Researcher: Which surface does this nanobody cover on its target, an Hsp20/alpha crystallin family protein from Halobacteria?

Target: MEMPRQLRSAADRQEDVTITTRESDEGSEIIVDFGPGVEATLDRVGETAIVVAGDRQLEFDVPEDAREVTTNDGILIIKG

Starting nanobody: EVQLVESGGGLVQAGGSLRLSCVASGIDVKSASLAWYRQPPGNERDWVATILEDRTYYADSVKGRFTVSRDNAKNTLYLQMNSLEPEDTATYYCWDKYNEIWGQGTLVTVSS

Predicted structure:
Amino acid sequence: MEMPRQLRSAADRQEDVTITTRESDEGSEIIVDFGPGVEATLDRVGETAIVVAGDRQLEFDVPEDAREVTTNDGILIIKG
Amino acid sequence: EVQLVESGGGLVQAGGSLRLSCVASGIDVKSASLAWYRQPPGNERDWVATILEDRTYYADSVKGRFTVSRDNAKNTLYLQMNSLEPEDTATYYCWDKYNEIWGQGTLVTVSS
């Protein structure tokens, strides 16, 4: 599972947004942390994901091989 | 060639309202992901609102005061701004995610 270009670009422009990737025998994970005390809302419109966290917005195309896209307490998790 | 042209900016008193327009050419606003951003004087460009399909999204700072909409027949994106505050003073830009194109901006000044 490849990192969506727009997700990486948006996170790089924002100091409080951190992206971590993990590789395992169970697959790939992309973890986006919007910082402490920030609640993130995820919405999917077709193949596009929109995440709103306070005054920040990320919009990216969901990878075709992603099996799960979820949010929890300011963390976006994409599993392949 | 894709172009986005903003208009409707001007001087307005605090508590007032203003509607901005963004006329698009070279794309169909019906199927585009379009957004409004603003750049306050001497600051970075901040996200304001996004429309994709029938869904709309707002920064917390404008939620409840601003409404984004579009008129597909006129190929135009709108931003209705109500209860304006001096901190809303900025150059407002429309943006198209698909083509990564910005308009040239329209200045909104909110006086106290």

Modeller: Mostly strands, where the target's hydrophobic V45, I50 and V52 lie among polar D43, Q57, E59 and D61, plus the loop at G54 and D55. Numbering is sequential along each chain, not an antibody scheme. Every structure and outcome here is computed, not measured.

Researcher: The first step is Y98R, at a CDR3 tyrosine with no stable target contact. Does the binder bind better with it?

Modeller: No, it is predicted to bind worse. The arginine finds no lasting partner either, so contacts don't explain the loss. The start remains the baseline, our best design so far.

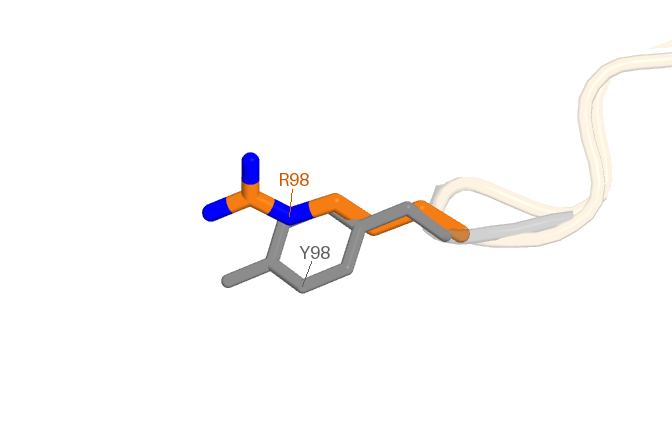
Y98R, with the old side chain gray and the new orange; target residues, otherwise blue, are too distant to appear. The close-ups each come from a single predicted structure, whose polar contacts are dashed; a bond that most other predictions lack is treated as absent in the text.

Researcher: Y57 in CDR2 hydrogen-bonds to target D43 and lies against D43, I50 and V52. After Y57T, does the binder attach better?

Modeller: No, far less well in the prediction, with no reliable placement on the target. Threonine is probably too short to cover the hydrophobic patch and reach D43.

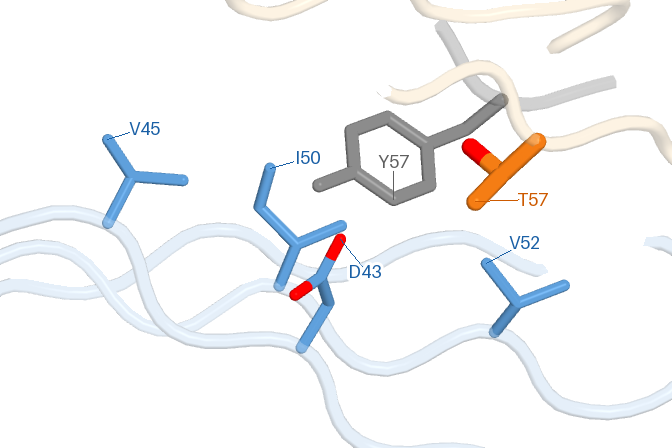
Y57T, with target D43, V45, I50 and V52.

Researcher: CDR2's A59 rests against target D55, while CDR3's E100 has no regular partner. If built, would A59I+E100L beat the baseline?

Modeller: Probably not; it is predicted to fall far short. No convincing complex emerges. Isoleucine may crowd the target loop, but the edits aren't separated.

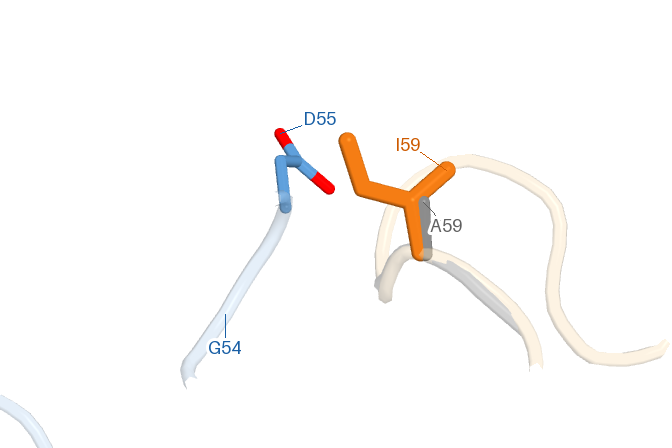
A59I overlaid on the earlier pose, with target G54 and D55.

Researcher: In CDR2, L52 touches target V45, T48 and I50, while R55 touches V45 and salt-bridges D43. Would L52Y+R55W keep, gain or lose binding?

Modeller: It is expected to lose heavily, and its docking is uncertain. Tryptophan cannot keep the salt bridge, a plausible cause, though this step alone can't assign blame.

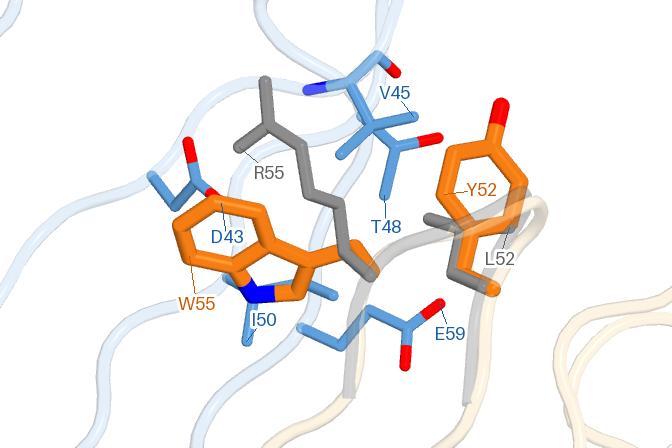
L52Y+R55W overlaid on the earlier pose, with target D43, V45, T48, I50 and E59.

Researcher: CDR2's E53 touches target V45; CDR3's K97 touches target E59 and salt-bridges D61. Should I worry that E53Y+K97F might wreck binding?

Modeller: No, it is predicted to enhance binding, and becomes the baseline. Y53 still meets V45, while F97 gives up the salt bridge and nestles against target Q6, E59 and F60. Aromatic packing may suit both spots, but neither edit can take sole credit.

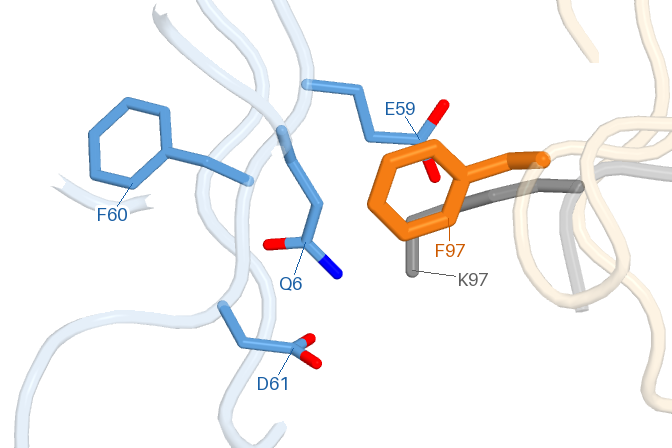
K97F, with target Q6, E59, F60 and D61.

Researcher: In CDR2, T50 touches and hydrogen-bonds to target Q57, and Y58 grazes target V52 and G54. Should T50D+Y58L be avoided?

Modeller: Yes, predicted binding drops sharply, leaving no trustworthy pose. A negative charge near target E59 may be repelled, though Y58L could contribute.

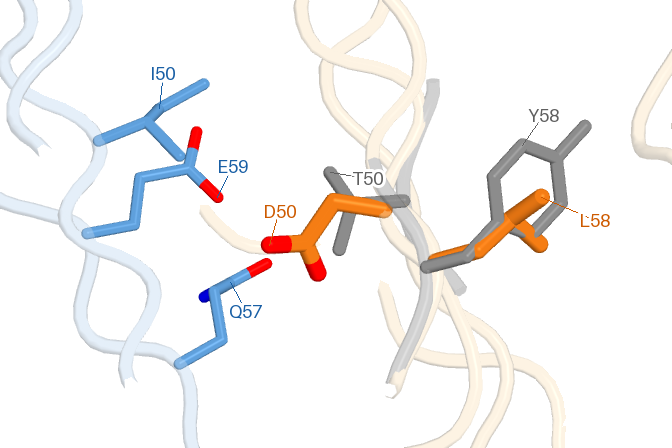
T50D+Y58L overlaid on the earlier pose, with target I50, Q57 and E59.

Researcher: T50E+E100D replaces that same partner of Q57, along with binder E100, which now salt-bridges target R5. Does it bind better?

Modeller: No, far worse in the prediction, with no dependable contacts to read. Acid at position 50 is again suspect, although the shorter aspartate might also weaken the link to R5.

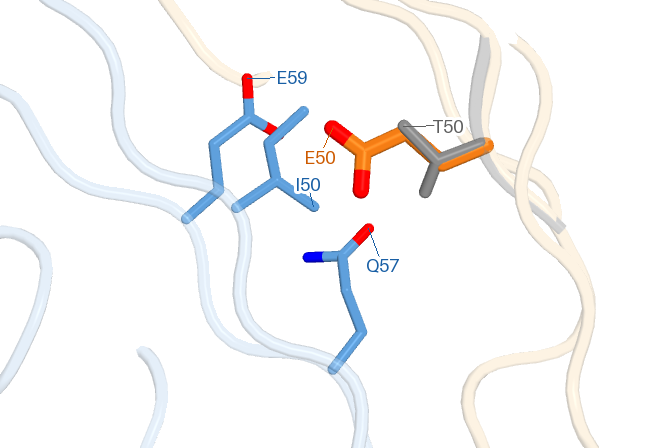
T50E overlaid on the earlier pose, with target I50, Q57 and E59.

Researcher: Y58I changes only the tyrosine that brushes target V52 and G54. Does the binder attach better afterwards?

Modeller: No, modelled binding is about as before, so the baseline stays. Isoleucine makes no persistent contact, suggesting that the ring contributes little.

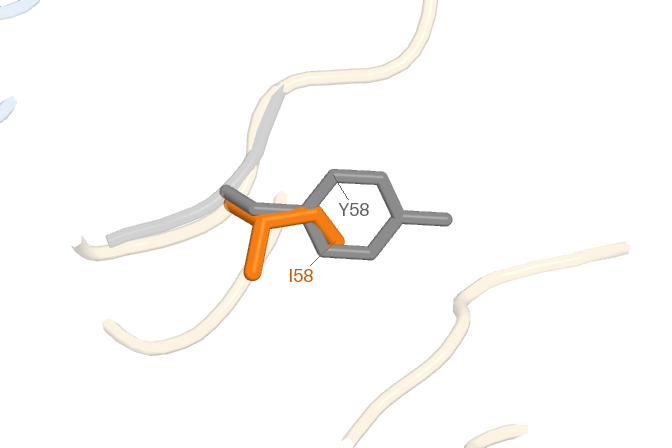
Y58I, with no target residue near enough to draw.

Researcher: Y57N replaces the tyrosine spanning target D43, I50 and V52. Would that variant beat the baseline?

Modeller: Probably not; it is expected to fall far short, and cannot be placed confidently. Asparagine, like threonine, can hydrogen-bond, so the ring's reach and surface are probably what is missing.

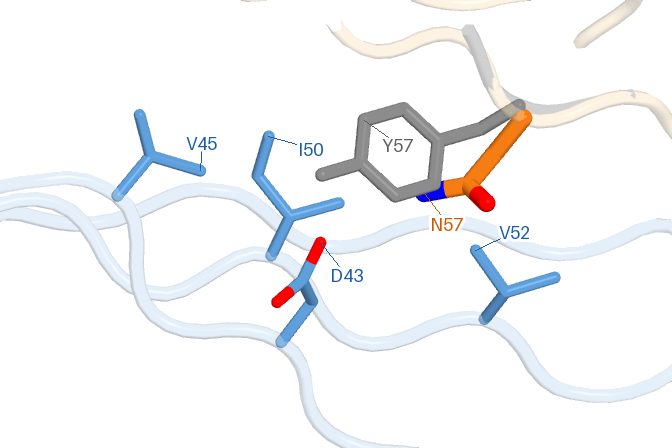
Y57N overlaid on the earlier pose, with target D43, V45, I50 and V52.

Researcher: Binder L52 sits against target V45, T48 and I50, while Y58 only skims the surface. Would L52G+Y58F keep, gain or lose binding?

Modeller: A large loss is predicted, without a clear binding position. Since position 58 tolerates isoleucine, glycine is the likelier cause, removing packing and perhaps loosening CDR2.

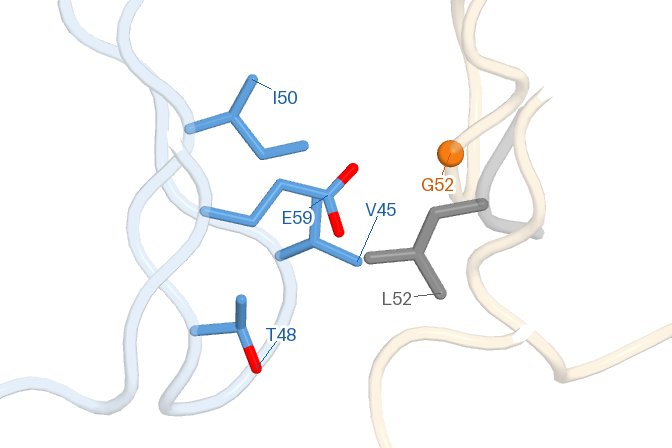
L52G, with target V45, T48, I50 and E59.

Researcher: I'm worried that L52Y alone, at that same hydrophobic contact, might wreck binding. Should I be?

Modeller: No, it seems to leave predicted binding alone, and isn't carried forward. Tyrosine keeps the contacts with target V45, T48 and I50. That points to R55W, or the combination, behind the L52Y+R55W loss.

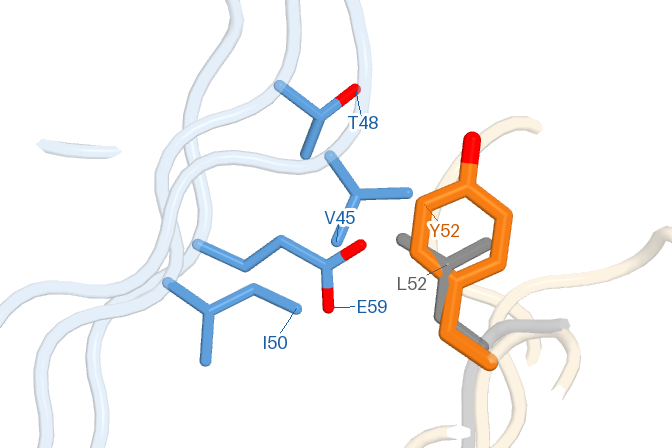
L52Y, with target V45, T48, I50 and E59.

Researcher: A59L enlarges the alanine beside target D55. Should it be avoided?

Modeller: Yes, computed binding drops. Leucine still touches D55, but the binder's framework W47 no longer does, and its D60 loses both packing and a backbone hydrogen bond with target G54. The bulk probably pushes the loop away.

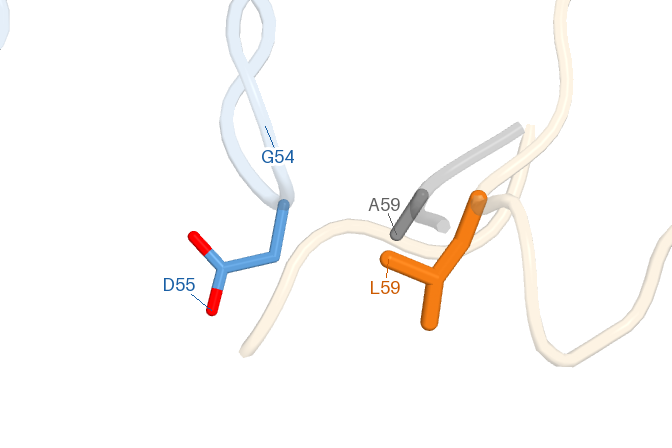
A59L, with target G54 and D55.

Researcher: S33 in CDR1 hydrogen-bonds to target E59. Does the binder bind better with S33Y?

Modeller: No, the prediction is worse. Tyrosine leans on E59 and hydrogen-bonds to target Q57 instead, while binder L52 loses target T48 and I50. The ring may displace that packing, outweighing any relief as binder E44 parts from the like-charged target E15.

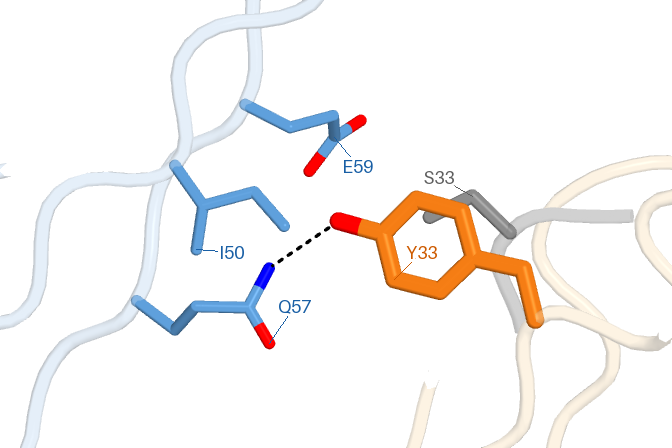
S33Y, with target I50, Q57 and E59.

Researcher: Binder Y98 still has no stable contact. After Y98R on the current baseline, does the binder attach better?

Modeller: Yes, it is predicted to attach better, and this becomes the baseline. R98 salt-bridges target D61, although binder L52 loses target T48. The same edit hurt when K97 paired with D61, so replacing that lysine plausibly freed the aspartate. An edit's value can depend on its neighbours.

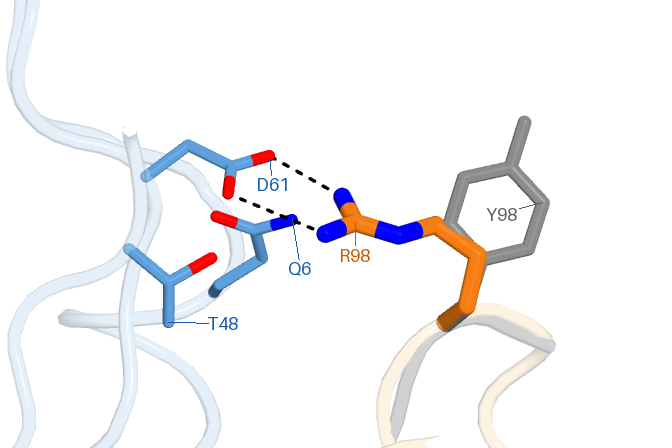
Y98R, with target Q6, T48 and D61.

Researcher: Binder S33 bonds to target E59, and F97 lies against target Q6, E59 and F60. If built, would S33N+F97Y beat the baseline?

Modeller: Probably not; it falls far short in the prediction and has no credible pose. Asparagine might crowd E59, or the added hydroxyl might fit poorly; the effects can't be separated.

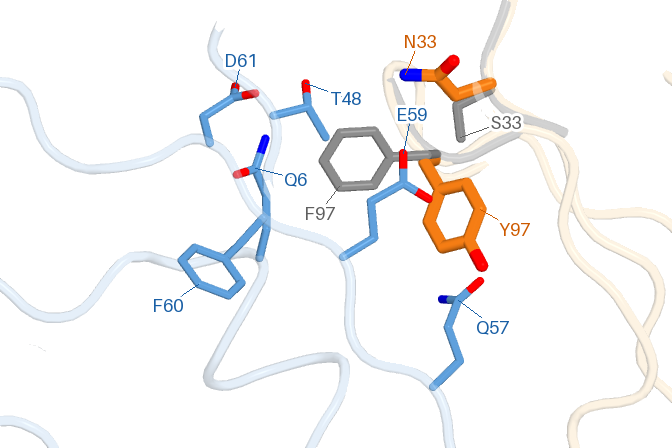
S33N+F97Y overlaid on the earlier pose, with target Q6, T48, Q57, E59, F60 and D61.

Researcher: A59N puts a polar group where alanine meets target D55. Is it expected to keep, gain or lose binding?

Modeller: It is expected to lose binding. Asparagine touches D55 and hydrogen-bonds to its backbone, and binder L52 regains target T48. However, binder D60 loses backbone hydrogen bonds with G54 and D55, as does S61 with D55. The new bond apparently cannot repay that disruption.

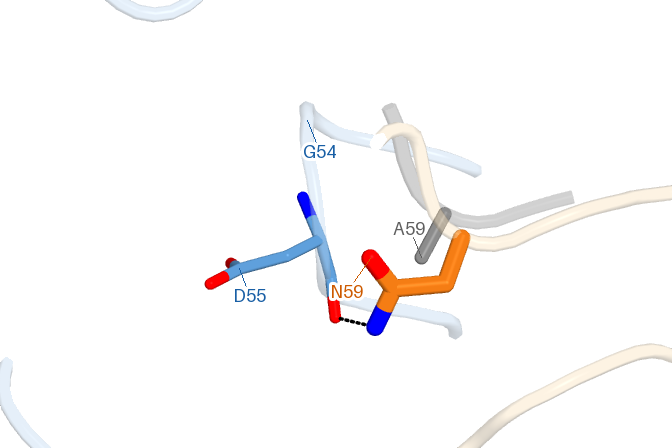
A59N, with target G54 and D55.

Researcher: T50R replaces the threonine bonded to target Q57. Should I worry about binding?

Modeller: Yes, it is predicted to worsen greatly. Arginine keeps that bond, salt-bridges target E59 and lies along I50, Q57 and E59, while binder L52 and R98 gain contacts with target T48. Binder W47 loses its hydrogen bond to Q57. Crowding is possible, but these contacts don't explain so large a loss.

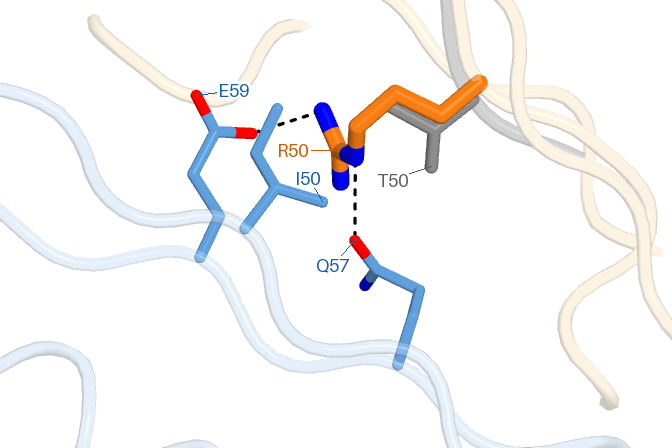
T50R, with target I50, Q57 and E59.

Researcher: Which design is best overall?

Modeller: The one carrying E53Y+K97F+Y98R. It is predicted to bind far better than the start, with moderate confidence in its interface.

Final nanobody: EVQLVESGGGLVQAGGSLRLSCVASGIDVKSASLAWYRQPPGNERDWVATILYDRTYYADSVKGRFTVSRDNAKNTLYLQMNSLEPEDTATYYCWDFRNEIWGQGTLVTVSS

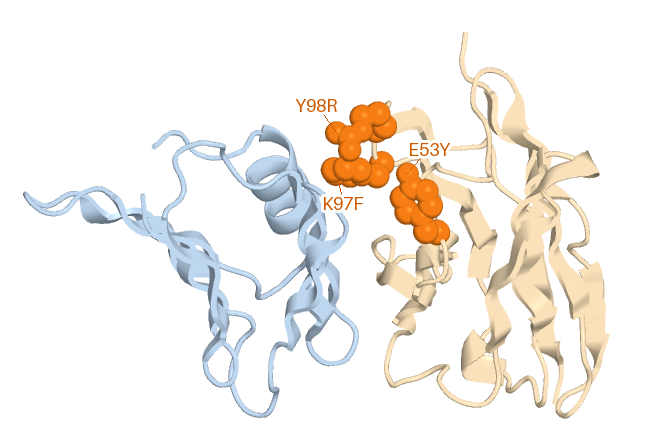
The final complex, with the target pale blue, the binder pale orange and side chains that differ from the start as orange spheres.

Researcher: What does this target want from a binder?

Modeller: The predictions favor covering target V45, I50 and V52 with substantial CDR2 side chains: leucine or tyrosine at 52, and tyrosine at 57, which joins binder R55 in holding target D43. They favor binder Y53 and F97 as a pair, and in that setting R98 for target D61, while binder E100 pairs with target R5.

Elsewhere they favor small binder residues: S33 for target E59, T50 alongside W47 for target Q57, and A59, which appears to let framework D60 and S61 grip the target loop. Position 58 looks more forgiving. They argue against short polar residues at 57, bulk at 33 or 59, and arginine at 50. Acids at 50, glycine at 52 and tryptophan at 55 also look unfavorable, though that evidence comes only from paired edits.